Q: The target is a tetratricopeptide repeat protein from Flavicella.

Target sequence: MRVFQLIILCLCCFSMKAQQDSIVKQRLARNFVREGNELYASEKYADAAISYKKASVQASTYFKSAYNLGSALFAQKNYKEAIPQFELAATNTKNKLEKSMAYHNVGNAHLQEKEYSKAIEAYKKSLRNNPSDDETRYNLAFAREKLKQQQEDDKKNNPPPPSDYAKRMKKQADKLIESYQFEKALNLLDTALEKDPTVANYKDFMKKIESVIEIDKK

Starting binder: MSRRARERAERRRGAALALRLMANGTPITFSVYGPLDDDGRPLRPLRRSPEHRRQVRAVAAYERRRR

A model of the two together, with the target as the first chain:
Amino acid sequence: MRVFQLIILCLCCFSMKAQQDSIVKQRLARNFVREGNELYASEKYADAAISYKKASVQASTYFKSAYNLGSALFAQKNYKEAIPQFELAATNTKNKLEKSMAYHNVGNAHLQEKEYSKAIEAYKKSLRNNPSDDETRYNLAFAREKLKQQQEDDKKNNPPPPSDYAKRMKKQADKLIESYQFEKALNLLDTALEKDPTVANYKDFMKKIESVIEIDKK
Amino acid sequence: MSRRARERAERRRGAALALRLMANGTPITFSVYGPLDDDGRPLRPLRRSPEHRRQVRAVAAYERRRR
């Protein structure tokens, strides 16, 4: 047998062995996903996650191993750990429907963590891949409303400087306190706060008035 | 009032109600696209009441119109 024929035969045998190894790994990954799915269906989410991790070890770019692992982590309320698995799943596929499902679940995990800006961005990525998904659009609307509420709550805790109206109301409350009219002073500032959010600058002062009122009742 | 006008008004009321319920901290059922079987189908199909489907549709229509 000529030397070049032996070289060609060795290269063919090496290529066939590499192909067989890949086929075995893909089959093992599918089997681990099936095992994980049975455990997931029995609500054994931690055990399901172990099986899905074994699938990822065999086939690191297999969409279902990362996606189903993310789902098992999500079911355990391990949202921080689910996020990178869903993101990995999204990068492991060119299928738009699969990308959209993965990004939808990234958004859900951020929503559960009250990370509303990040949830909004994930839902938008999902909708770019599946614009007709009303469930994702519903969750996007919810996340936007929650972000708006969070921003309004933050403004109440760090308000802009007091307006001239707020300052005048504070002066009137100070005079009421000088004459021991604590309930009137508190009611004045509560009413002023409804009209002008910058009265929130006096929140600690209002709490002190409340404390004095409670002591006087005793 | 025309049929189109009644339908539009009902959709707006539904969207406004759904957004107010969400804003008031009413629990919402998130669609979680669960693990997939061999055929790429969800192991646990999404279950939605007719009321939930109506709310989802109303809010989604409202969200589309914001843009």

A: All structures and binding changes here are computed by a model, not measured.

Q: How does Ala18Leu + Val32Ala in the binder affect binding strength?

A: Predicted binding increases, making this mutant the working design. In helix 1, Ala18 has no steady contact, whereas the longer leucine reaches the target's Ala141 and Glu145. Loop position 32 stays against target Phe74, and binder Arg66 gains a salt bridge to Glu145. The added packing may help, but neither change is tested alone.

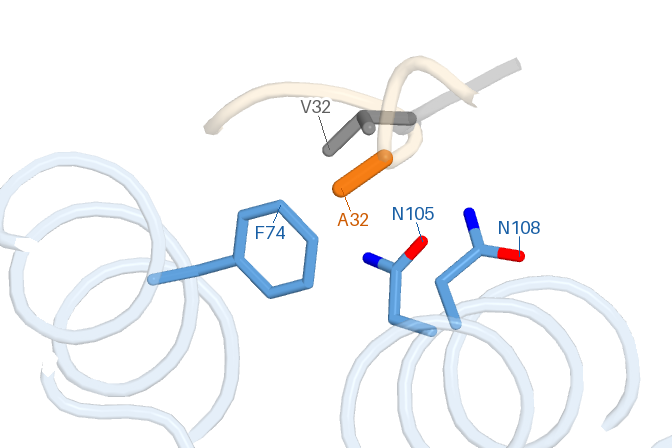
Val32Ala, with the old side chain gray, the new one orange, and target Phe74, Asn105 and Asn108 blue. Here and below, any dashes link polar atoms that lie close in one sampled model; some don't hold up in repeat predictions, and the text doesn't count them.

Q: Is Ile28Pro + Tyr33Arg better, worse or the same as the working design?

A: About the same in the prediction, so it is not kept. In the loop, Arg33 trades tyrosine's packing on target Met101 and hydrogen bond to Asp133 for salt bridges with Asp133 and Glu135. Pro28 only grazes target Tyr138, where isoleucine packs. Gains and losses may cancel.

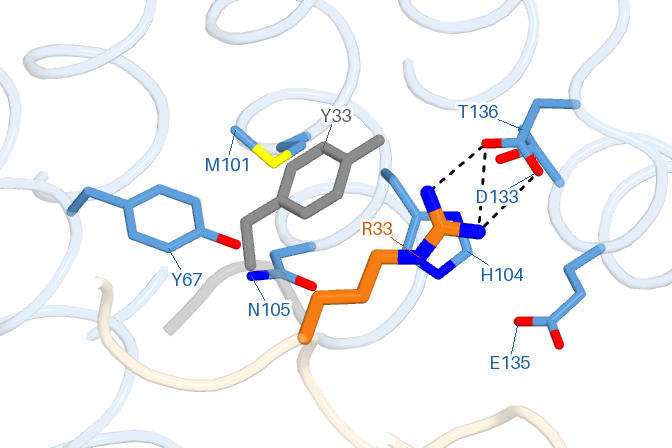
Tyr33Arg with target Met101, His104, Asp133 and Glu135.

Q: True or false: Leu36Phe + Ala60Gly would favor binding.

A: False; it is predicted to disfavor binding strongly. Loop residue Phe36 keeps leucine's contacts and adds target Phe63 and Glu98. In helix 2, Gly60 largely loses alanine's packing against target Asp134 and Arg137. Glycine may also loosen the helix, though either change could be responsible.

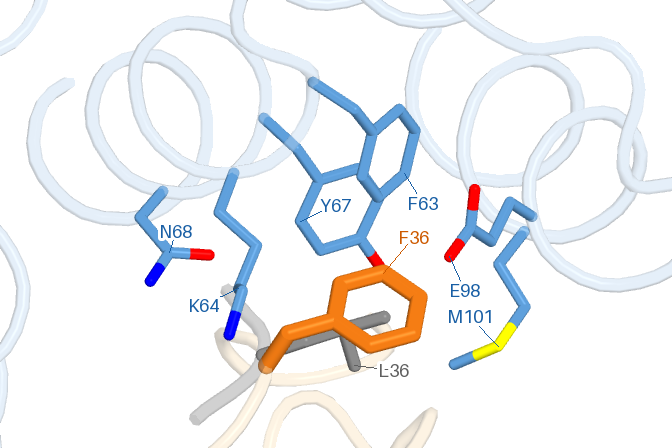
Leu36Phe with target Phe63, Tyr67 and Glu98, the old binder overlaid on the new pose.

Q: What is the impact of Tyr33Gln + Asp37Ser + Leu43Phe + Arg66Glu?

A: Computed binding strength decreases. Gln33 loses tyrosine's packing on target Met101 and His104 and all its hydrogen bonds, while Glu66 in helix 2 gives up the bridge to target Glu145. These losses plausibly matter most, since Ser37 retains its backbone bond to target Lys64 and Phe43 extends its packing to Ala41.

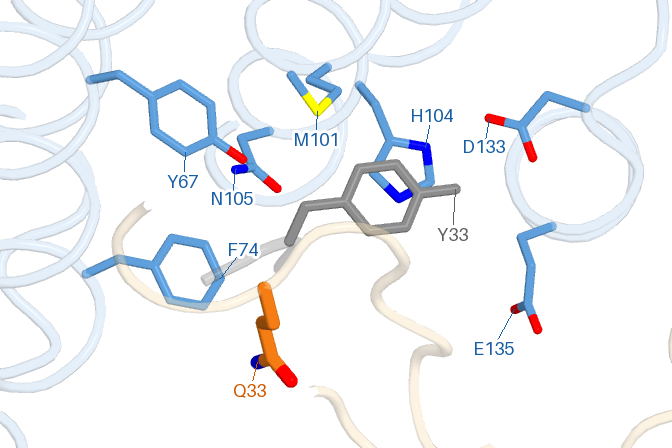
Tyr33Gln with target Met101, His104 and Asp133.

Q: Is Met22Val + Thr26Glu + Ala32Gly + Gly34Pro better, worse or the same?

A: Better, by prediction, and it becomes the working design. Val22 in helix 1 touches the same target residues as methionine. In the loop, Glu26 brushes target Phe142, Gly32 leaves target Phe74, and Pro34 gains a backbone hydrogen bond to target Tyr67. Proline's rigidity may steady the loop, but its contribution is not isolated.

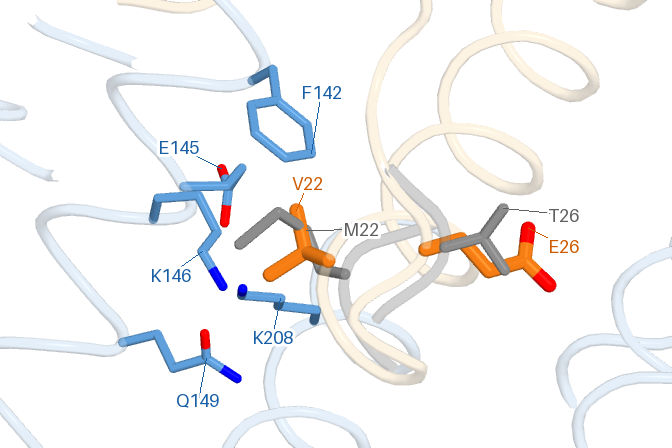
Met22Val + Thr26Glu with target Phe142, Glu145, Lys146 and Gln149, the old binder overlaid on the new pose.

Q: True or false: Leu36Lys + Arg57Asn would improve on the working design.

A: False; weaker binding is expected. Lys36 preserves the backbone bonds to target Asn37 and Asn68 but loses Phe63, and its charge may suit this largely hydrophobic patch poorly. Asn57 in helix 2 gives up only a glancing contact with target Asp134.

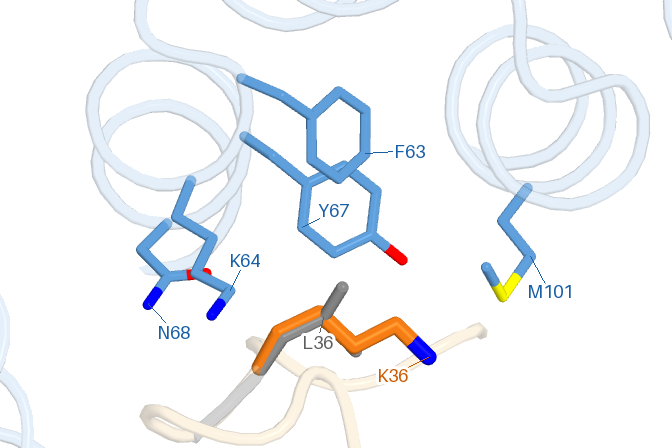
Leu36Lys with target Phe63, Lys64, Tyr67 and Met101.

Q: What does Leu19Phe + Arg67Glu do to binding strength?

A: Modelled binding increases, and both changes carry forward. Leu19 in helix 1 lacks a steady partner, but the larger aromatic ring rests against target Glu145, Phe205, Lys208 and Val212. At the binder's end, reversing the charge lets Glu67 pair with target Arg137. Binder Arg11 also gains a salt bridge to target Asp216. Either change, or both, could explain the gain.

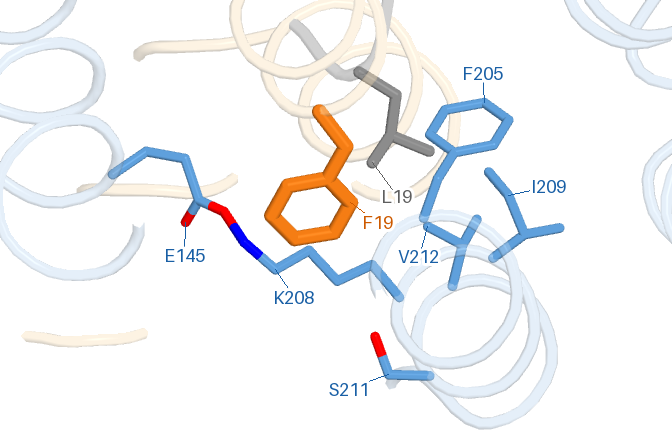
Leu19Phe with target Glu145, Phe205, Lys208 and Val212.

Q: Is Tyr33Ile + Asp39Tyr better, worse or the same?

A: Predicted binding is about the same, so the working design stands. Ile33 exchanges tyrosine's contacts for packing on target Phe74, Asn105 and Asn108 and a backbone bond to Ser71, which may compensate. Loop position 39 only skims target Lys64 either way.

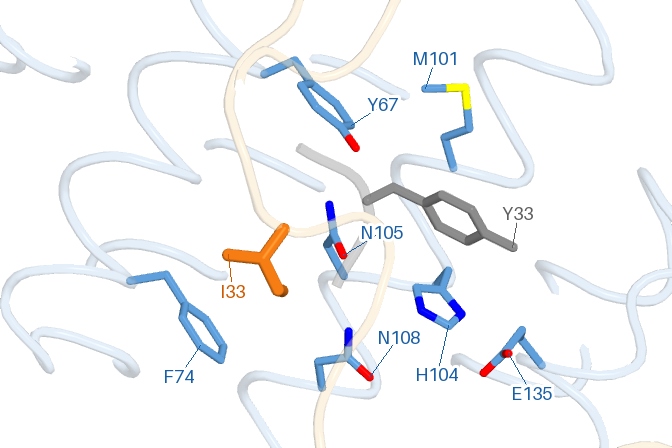
Tyr33Ile with target Phe74, His104, Asn105 and Asn108.

Q: True or false: Pro34Leu + Pro35Leu + Val56Ile + Glu63Ile would favor binding.

A: False; the prediction is far worse. This mutant cannot be placed reliably on the target, so its contacts are unknown. In the working design, Pro35 sits against target Tyr40, Val56 against Tyr138, and Glu63 pairs with Arg144. Losing loop rigidity or that salt bridge could be costly.

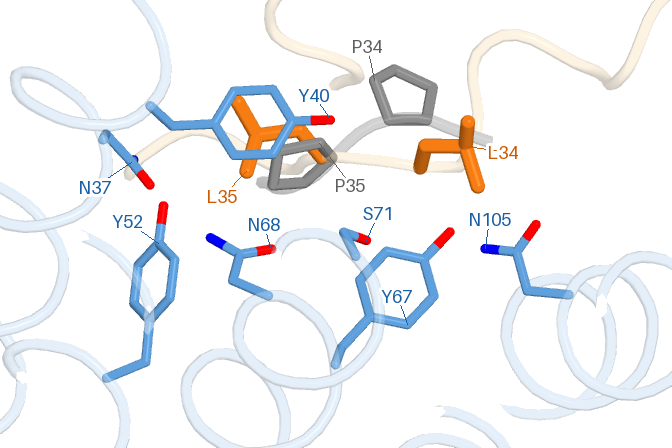
Pro34Leu + Pro35Leu with target Tyr40, Tyr67, Asn68 and Ser71.

Q: How does Leu18Phe + Glu26Tyr + Tyr33Gln + Pro34His affect binding?

A: Predicted strength falls sharply. Gln33 abandons tyrosine's partners for target Ser71 and Phe74, and His34 bonds to target Tyr40 instead of Tyr67. Phe18 loses target Phe142, while Tyr26 packs there and on Tyr138. The rearranged loop contacts are a possible cause, though no change is isolated.

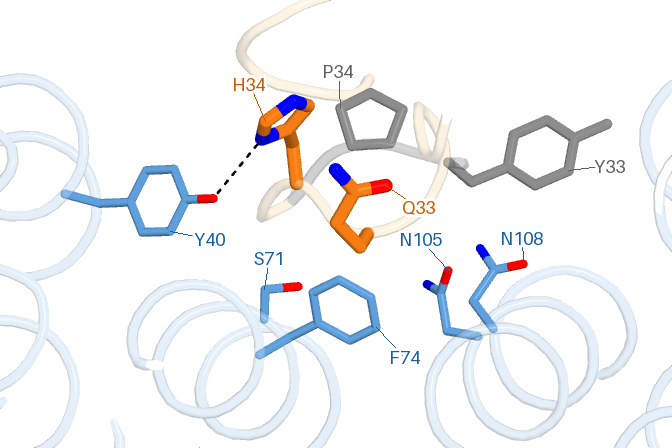
Tyr33Gln + Pro34His with target Tyr40, Ser71 and Phe74, the old binder overlaid on the new pose.

Q: Is Phe19Leu + Asn24Glu + Ile28Pro + Tyr33Lys better, worse or the same?

A: Worse, as modelled. Leu19 loses the ring's packing, Glu24 loses asparagine's hydrogen bonds to target Lys170 and Asp174, and Pro28 no longer reaches target Leu111 or Asn139. Lys33 keeps tyrosine's partners and forms a salt bridge with target Asp133, suggesting the cost lies with the other changes.

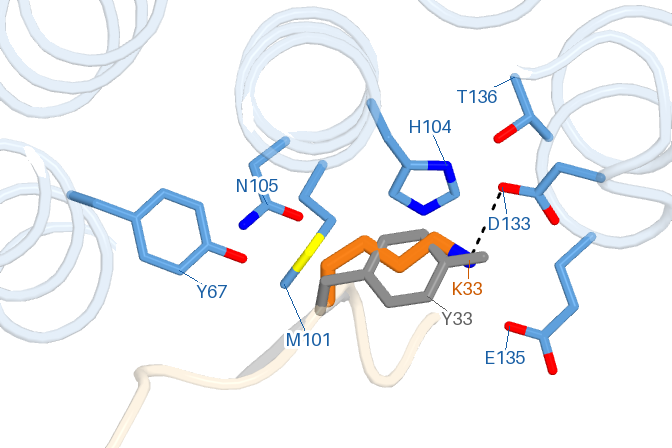
Tyr33Lys with target Met101, His104 and Asp133.

Q: True or false: Phe19Leu + Phe30Arg would favor binding.

A: False; it is expected to disfavor binding. Leu19 again lets go of target Phe205, Lys208 and Val212, and binder Arg8, Arg11 and Arg12 lose contacts too. Loop residue Arg30 gives up only a faint touch on target Asn139, so the missing ring at 19 is the likelier cause.

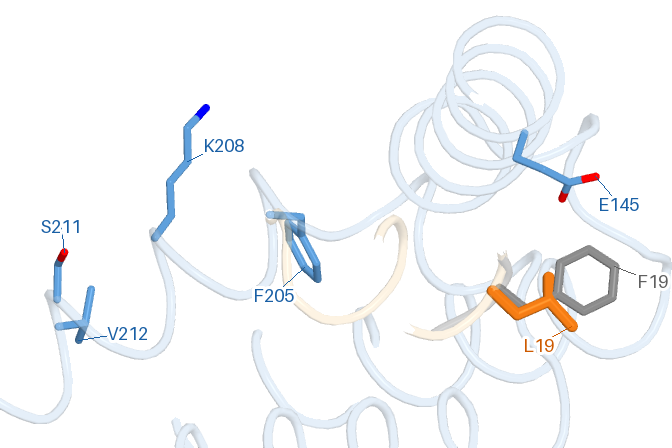
Phe19Leu with target Phe205, Lys208 and Val212.

Q: What is the impact of Ala16Tyr + Ala60Trp?

A: Computed binding drops steeply. Ala16 in helix 1 nestles against target Phe182 and Val212, whereas tyrosine finds no steady contact. Trp60 keeps target Arg137 but loses Asp134. Both sites may be too tight for large rings.

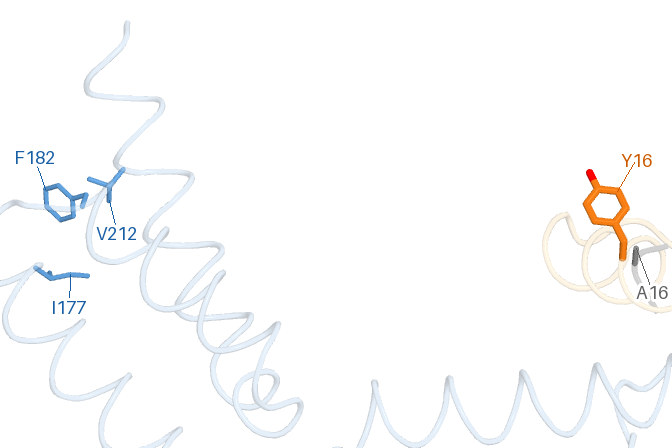
Ala16Tyr with target Ile177, Phe182 and Val212.

Q: Is Phe19Glu + Ile28Phe better, worse or the same?

A: Worse, according to the prediction. Charged Glu19 holds none of the ring's contacts, consistent with a preference for a large hydrophobic group there. Phe28 retains target Tyr138, Asn139 and Phe142 but loses Leu111, which may also contribute.

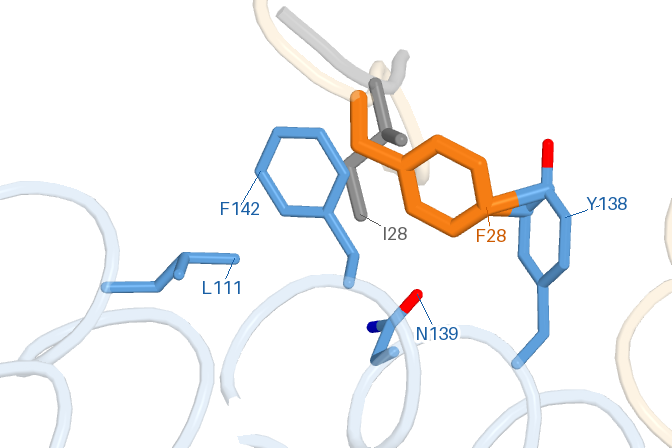
Ile28Phe with target Leu111, Tyr138, Asn139 and Phe142.

Q: True or false: Ala60Arg + Glu67Asp would favor binding.

A: False; predicted binding weakens. Arg60 gains a salt bridge with target Asp134 but loses alanine's packing on Arg137. The shorter Asp67 pairs with target Arg144 instead of Arg137. The new pairings may not repay the contacts lost at Arg137.

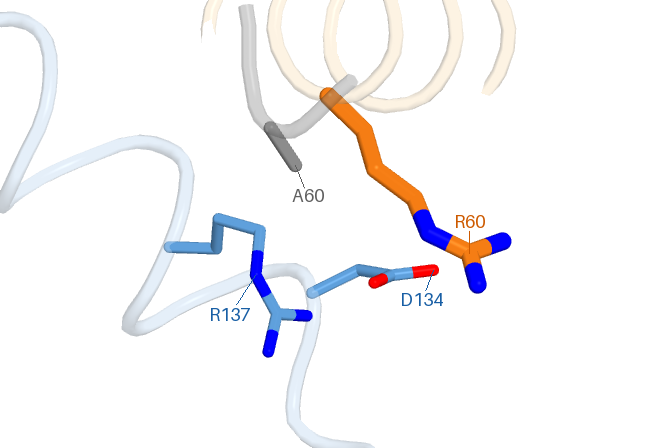
Ala60Arg with target Asp134 and Arg137.

Q: Which design is best overall?

A: The working design carrying Ala18Leu + Leu19Phe + Met22Val + Thr26Glu + Val32Gly + Gly34Pro + Arg67Glu. It is predicted to bind far better than the start, with a confidently modelled interface.

Final sequence: MSRRARERAERRRGAALLFRLVANGEPITFSGYPPLDDDGRPLRPLRRSPEHRRQVRAVAAYERRRE

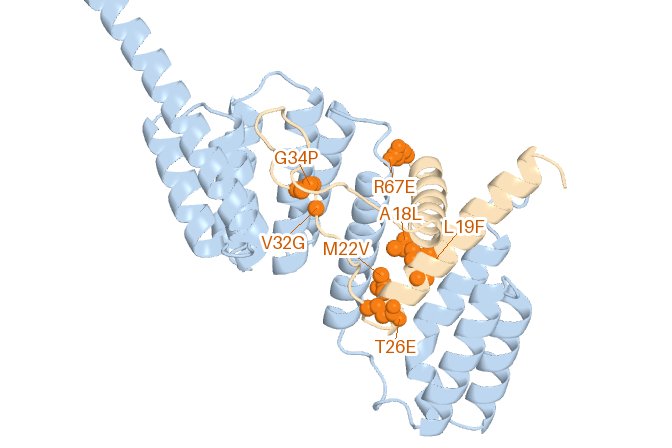
The final complex, with the target pale blue, the binder pale orange, and side chains that differ from the start as orange spheres.

Q: What does this target want from a binder?

A: In helix 1, the predictions favor hydrophobic side chains long enough to reach the target: Leu18 against Ala141 and Phe142, and Phe19 against Phe205 and Val212. Small alanines appear to suit binder positions 16 and 60.

In the loop, they favor Ile28 by target Leu111, prolines at 34 and 35, and Leu36 against target Phe63, Tyr67 and Met101. Binder Tyr33 is well connected, though arginine and isoleucine seem tolerated. At the binder's end, acidic Glu63 and Glu67 complement target Arg144 and Arg137.

Because changes always come in groups, each preference is an inference. With that caution, the predictions argue against leucine or glutamate at 19, glutamine at 33, lysine or phenylalanine at 36, replacing the prolines at 34 and 35, bulk at 16 or 60, and glycine at 60.